# Side-chain replacements in a nanobody directed at a bacterial NADH:FprA oxidoreductase

The starting design was a 119-residue nanobody (VHH) modelled against the bacterial nitric oxide reductase NADH:FprA oxidoreductase. All structures and binding outcomes described here were computed rather than measured.

Target sequence: MNKQAMFNLSYGLYILTTKDSQKDNGCIVNTVMQVTETPNQIIAAVNKLNYTHDLISKTGEFNVSILSQDSKFQTYKHWGFQSGRNTDKLEGIEFKRSANGIIYTIKETNAFISAKVISVSDLDTHSLFLAEVTDSEILSDSESVTYSYYHKNIKPKSDAQEKKKGFICKVCGYIYEGETLPEDFICPWCKHPASDFEPIK

Starting design: QVQLQESGGGLVQAGGSLRLSCAASGFTFKNYVMGWYRQAPGKEREFVAWIGSDGYAIYADSVKGRFTISRDNAKNTVYLQMNSLKPEDTAVYYCARYTDEFIYGSYYWGQGTQVTVSS

Structure prediction before any mutation:
């Protein structure tokens, strides 16, 4: 089995939002996919450590904001790299509410999708939500971001503020932590081979 | 250098308890998700527990209610308290540092510590 074959899957990037009666929250995911058109159903896989996971589990509803290529790294830091348990993620954010009362973002977003959960599969570290689409709107004609585009063009390459031992991808800045880089290693972010990595001093 | 060193494994009778420790160095411990995985002979490595930087913990269903993960950020150490042990819990237990890269995780693994539960 070549476990690196999984890096050939393509993903977008999305802000997944929800609320209960007290709090809005959201996180970044790359695991949204339409799985049937009629009925209109999507899936999302959400890490159980995220506060957003707890809120969706309680309420059964969420929105997806589809991130576009004009998105900035600060947006990913804001939604993806901080815990909503300790932070009001709505602070400083331009948003609207869809018919289900849940926010969607305006800037750096080309569409939103509202969804109602119909089933949940437990995957130990994540939950897989199957949901029916209840609303959607196109917000701009900006092209959707992909996971590869984000790592190549949006994430800062000098993001190694902490000294890390290992190898850094010259293309996207992914860091392999270890003493030796396997010769057949493929960067999971940008798909470039081991020859595009260099040692971190 | 990133280093994870597990300890506290051993032989124990069914129904007994063990406490595993994992001493970490070479990185800013408090900023990372830490976890425990286990590998029984002839099986794939399986998830046991994660603990976030904020102390929030999740568990595999097979250990929920019996195992407790905790962390001491001042000592750069993560613990796994294992109670009501069963022969099915026999495995090598690995400490792990986890970084969520949305779907793809980056893992750094310890060397492992053997836990053997006799019937």

Residues are numbered sequentially along each chain, not by an antibody scheme. The binder's CDR3 lay on a largely hydrophobic surface. F102 packed against target L13, I28, F81, Y147 and Y150, I103 against target Y11, N30 and T31, and Y104 against target F7, Y11, Y147 and P188, while D100 hydrogen-bonded to target N47.

A second patch formed around target L49, which was surrounded by binder V33, W50, Y56 and I58. Framework residue F47 rested on target D124 and T125, and binder D54 and R97 made salt bridges with target R85 and E177, respectively. Each step was compared with the current lead, the best design up to that point.

## Step 1: F102→G

F102→G could be called a heavy loss for predicted binding. The phenylalanine ring had lain among five aliphatic and aromatic target side chains, whereas glycine only grazed target N30 and Y147, and the binder shifted. Emptying this hydrophobic pocket probably removed an anchor for CDR3.

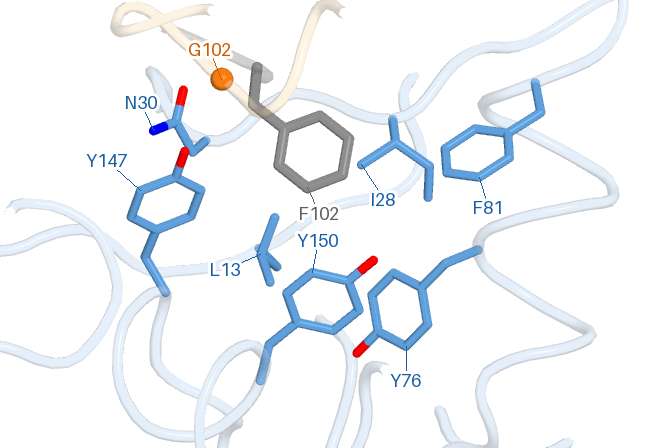
F102→G, with the old side chain in gray, the new residue in orange, and target residues including L13, I28, F81 and Y150 in blue. In every panel, a dashed line is a polar contact in that particular model; only those that persist from model to model count as bonds in the text.

## Step 2: I58→Y/E101→Y

Carrying I58→Y/E101→Y, the binder was predicted to be severely impaired relative to the current lead. In CDR2, I58 had packed against target K48, L49 and T125, while E101 in CDR3 had lightly touched target Y147, K155 and W189. The variant could not be placed reliably on the target. Either new ring may have been too bulky, but their effects could not be separated.

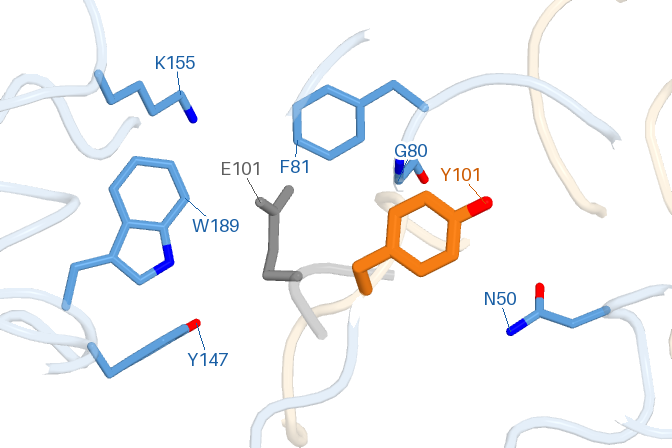
E101→Y near target F81, Y147, K155 and W189, with the variant superimposed on the earlier pose.

## Step 3: D100→G/F102→I

D100→G/F102→I seemed to diminish the computed affinity. Glycine gave up the hydrogen bond to target N47. Isoleucine kept most of the pocket contacts but exchanged target F81 for N30, and the binder moved. Both the lost polar link and the altered packing may have contributed.

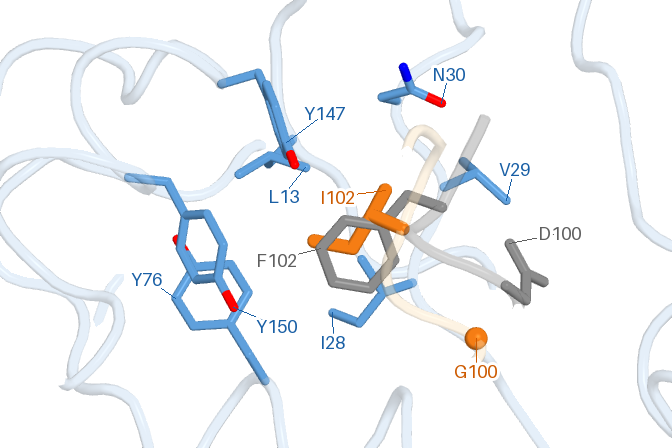
D100→G/F102→I, shown with target L13, I28, N30, Y147 and Y150.

## Step 4: I58→K/Y104→L

According to the model, I58→K/Y104→L likely weakened binding greatly. No dependable pose emerged, so the new contacts were unknown. Lysine brought a charge to the patch around target L49, while leucine removed an aromatic side chain that had both packed on the target and hydrogen-bonded to its backbone at M6. Both contact regions were thus altered at once.

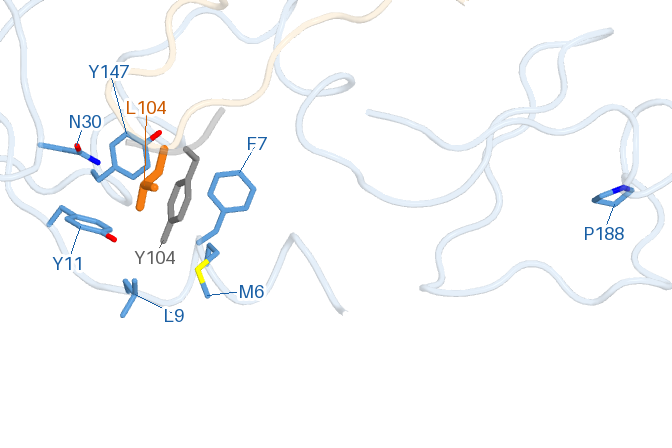
Y104→L among target M6, F7, Y11, Y147 and P188.

## Step 5: N31→K/F102→L

For the N31→K/F102→L variant, predicted binding improved, and it became the current lead. Position 31 in CDR1 made no persistent target contact with either side chain. L102 retained target L13, I28, F81 and Y150, left Y147, and reached Y76 and G80. Beside it, binder I103 traded target Y11 for L13. The contacts suggested that flexible, nonpolar leucine suited the pocket better than a rigid ring, although neither replacement was tested alone.

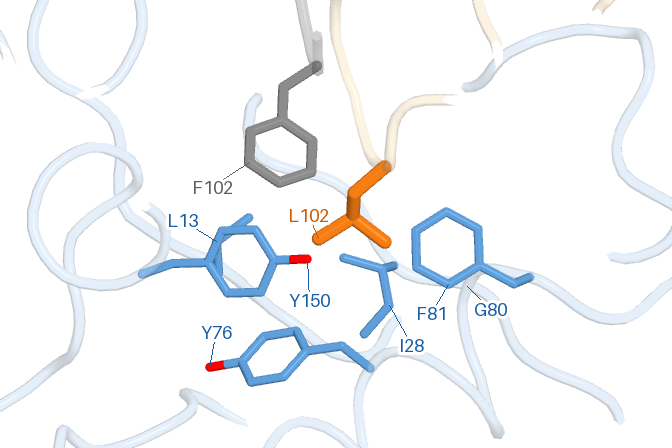
F102→L among target L13, I28, Y76, G80, F81 and Y150, with the old binder superimposed on the new pose.

## Step 6: G52→S

When G52→S was introduced into the current lead, modelled binding declined. Glycine and serine alike only brushed target L49, but two CDR2 neighbours lost contacts: W50 its packing on target H126, and binder D54 its hydrogen bond to target S83. The loop may have needed glycine's small size or backbone freedom.

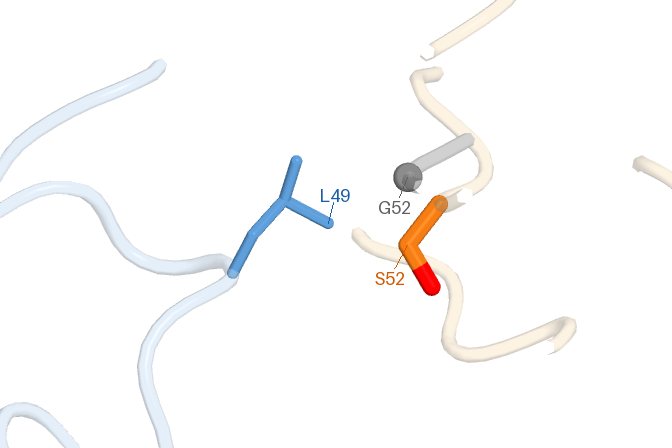
G52→S beside target L49.

## Step 7: I103→G

I103→G counted as a win for predicted binding and was carried forward. Isoleucine had packed against target L13, I28, V29, N30 and Y147, whereas glycine scarcely reached I28 and N30. Elsewhere, binder D100 regained its hydrogen bond to target N47, and binder Q1 packed on and hydrogen-bonded to target E179. Binder W50 and D54 lost their contacts with target H126 and S83, and Y104 lost a backbone hydrogen bond to target Y147. These exchanges did not clearly explain the gain, though glycine may have relaxed CDR3.

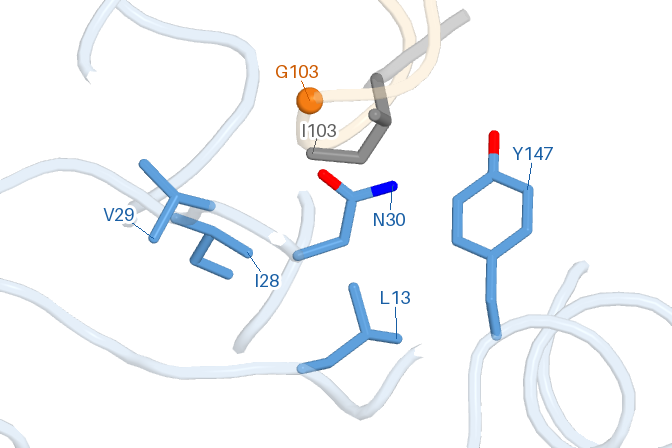
I103→G with target L13, I28, V29, N30 and Y147.

## Step 8: I58→E

With I58→E, the binder was expected to bind far less well than the current lead. Isoleucine had rested on target K48, L49 and T125, but the variant had no reliable placement. Although K48 offered a positive charge nearby, the site appeared to need nonpolar packing, which a carboxylate supplies poorly.

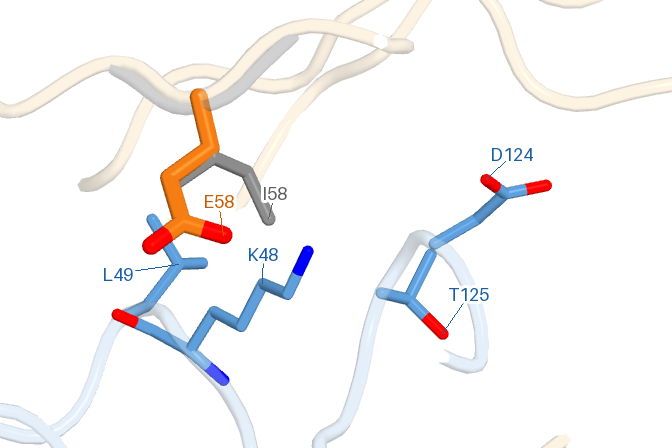
I58→E near target K48, L49, D124 and T125, with the variant superimposed on the earlier pose.

## Step 9: G105→E

G105→E appeared to enhance the predicted affinity and was retained. Glycine had made no lasting contact, and glutamate only skimmed target H126. Binder Y98 gained a hydrogen bond to target N47, while Q1 released target E179 and I58 released target T125. With so little direct contact, the benefit may have come from an adjustment of the CDR3 loop.

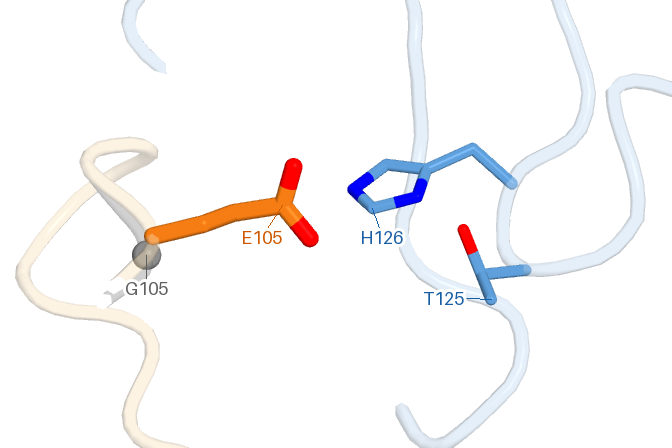
G105→E beside target T125 and H126.

## Step 10: I58→K/Y104→M

The model indicated that I58→K/Y104→M likely diminished binding sharply. K58 still packed on target K48 and L49 and even formed a salt bridge with target D54, but binder Y56 lost its packing on L49. Y104 had lain against target Y147, P188 and W189, whereas methionine met Y11 and Y147. The new ion pair apparently could not offset the lost aromatic packing, though neither replacement could be blamed alone.

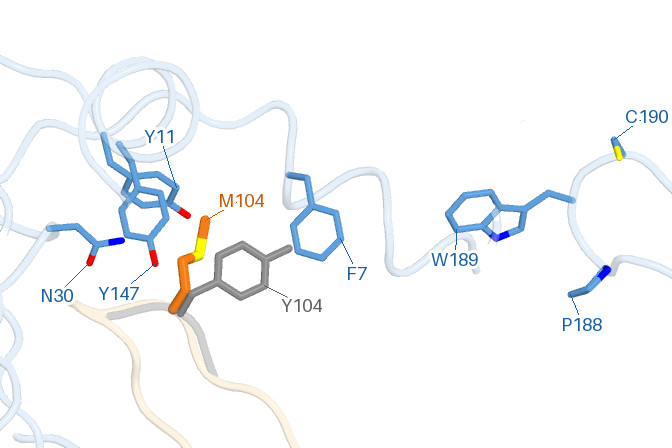
Y104→M with target Y11, Y147, P188 and W189.

## Step 11: L102→I

For the L102→I variant, computed binding deteriorated. Isoleucine kept target I28, F81 and Y150 and added Y76 and Y147, but lost L13, and binder E101 ceased to pack on target F81. Because the two side chains are isomers, the pocket seemed sensitive to shape, with branching next to the backbone fitting less well.

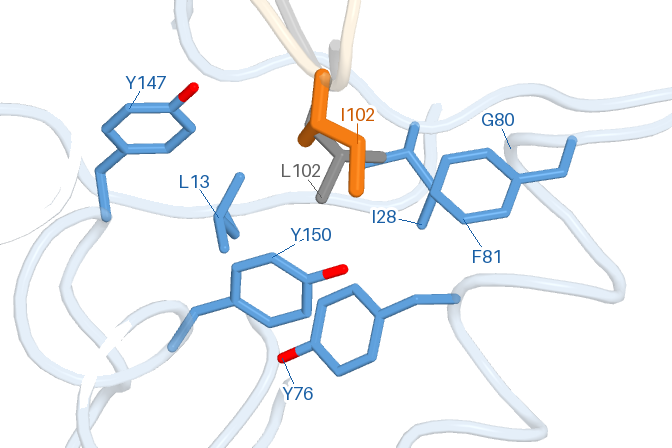
L102→I among target L13, I28, Y76, F81, Y147 and Y150.

## Step 12: T28→K/L102→T

When T28→K/L102→T was made in the current lead, predicted binding fell steeply. In CDR1, T28 had made no stable contact, and lysine placed a positive charge near target K164. T102 kept target L13, I28 and Y150 but no longer reached F81. Charge repulsion and a small, polar residue in a hydrophobic pocket were both plausible causes.

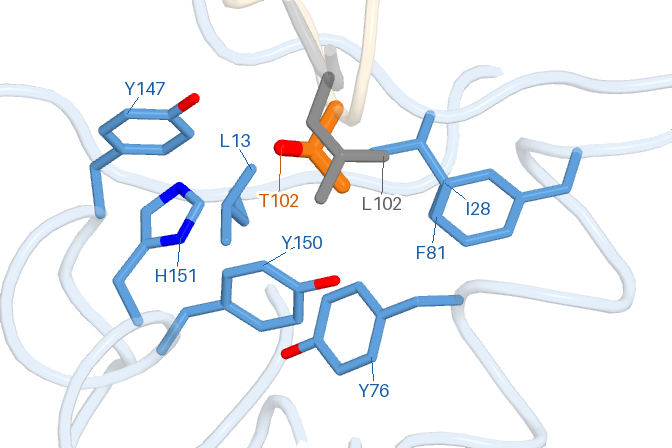
L102→T among target L13, I28, F81 and Y150.

## Step 13: D54→M

Binder D54→M amounted to a major loss for modelled binding. In the current lead, this CDR2 aspartate made only glancing contact with target S83, R85 and N86, yet the methionine variant could not be positioned with confidence. Such light contacts did not account for the size of the effect, although attraction to the positive R85 may have mattered.

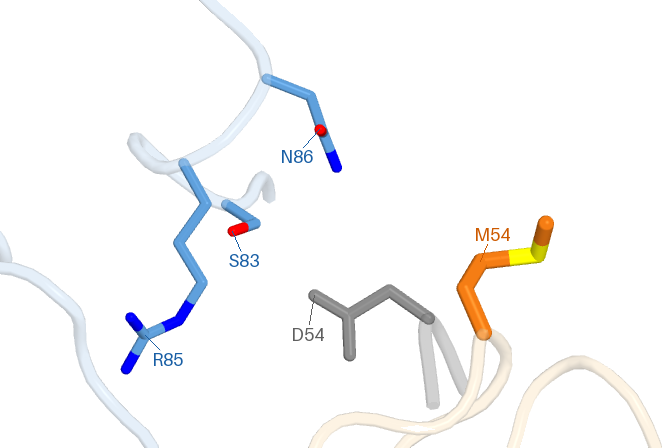
Binder D54→M near target S83, R85 and N86, with the variant superimposed on the earlier pose.

## Step 14: D100→G

Bearing D100→G alone, the binder was impaired in predicted binding. The hydrogen bond to target N47 disappeared and nothing took its place. This suggested that the aspartate helped secure CDR3, and that its removal had contributed to the decline in step 3.

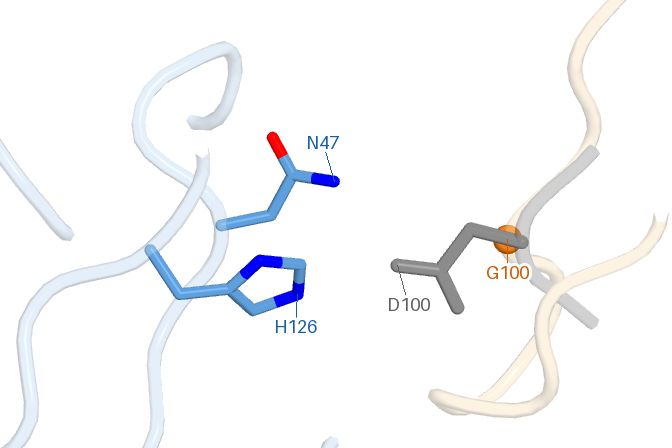
D100→G with target N47 and H126.

## Step 15: I58→S

I58→S seemed to reduce the computed affinity drastically. Isoleucine had packed on target K48 and L49, whereas serine held no consistent contact and the binder changed position. Since serine is small and uncharged, the result pointed to a need for hydrophobic packing here, beyond merely avoiding bulk or charge.

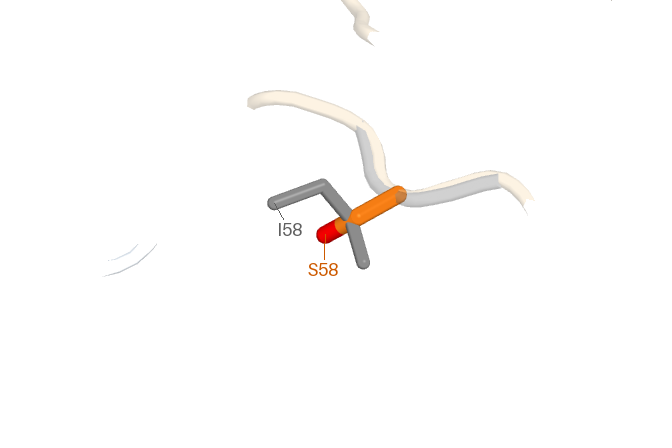
I58→S, with the old binder superimposed on the new pose and no target residue close enough to draw.

## Step 16: Y104→D

Judging from the model, Y104→D likely weakened binding. The ring's packing against target Y147, P188 and W189 gave way to faint contact with Y147 and H151. The binder shifted, and L102 exchanged target L13 for Y76. A short, charged side chain was presumably a poor match for this surface of rings.

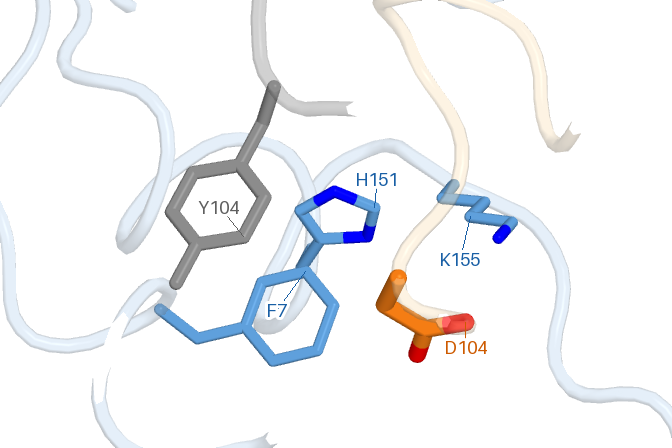
Y104→D with target F7, H151 and K155, the old binder being superimposed on the new pose.

## The preferred design and what the target favors

The best design came from step 9 and carried N31→K/F102→L/I103→G/G105→E. It was predicted to bind far better than the starting design, and its interface was modelled with confidence.

Final design: QVQLQESGGGLVQAGGSLRLSCAASGFTFKKYVMGWYRQAPGKEREFVAWIGSDGYAIYADSVKGRFTISRDNAKNTVYLQMNSLKPEDTAVYYCARYTDELGYESYYWGQGTQVTVSS

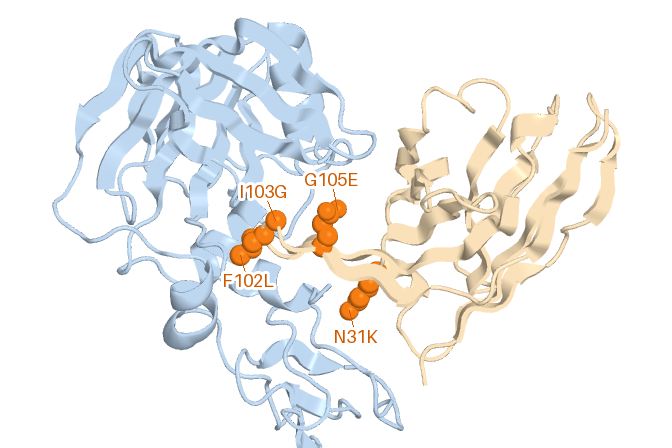
The whole final complex, with the target in pale blue, the binder in pale orange, and side chains that differ from the start as orange spheres.

The predictions favored two hydrophobic anchors. In CDR3, leucine was preferred at position 102, within the pocket of target L13, I28, F81 and Y150, and tyrosine at 104, against target Y147, P188 and W189. In CDR2, isoleucine at 58 joined binder V33, W50 and Y56 around target L49, with framework F47 on target D124 and T125. Every variant that replaced I58 ranked far lower.

Around these anchors, the predictions favored aspartate at binder position 100, bonded to target N47, and at 54, near target R85. They also preferred glycine at 52 and 103 and glutamate at 105. In the final model, binder Y98 added a hydrogen bond to target N47, and E101 packed on target F81 and W189 and paired with K155, although neither was replaced on its own.

The predictions argued against polar or charged residues at 58, very small or β-branched residues at 102, and loss of the ring at 104 or of either aspartate. More contact was not always favored, since trimming position 103 improved predicted binding, while a new salt bridge at 58 failed to rescue its variant.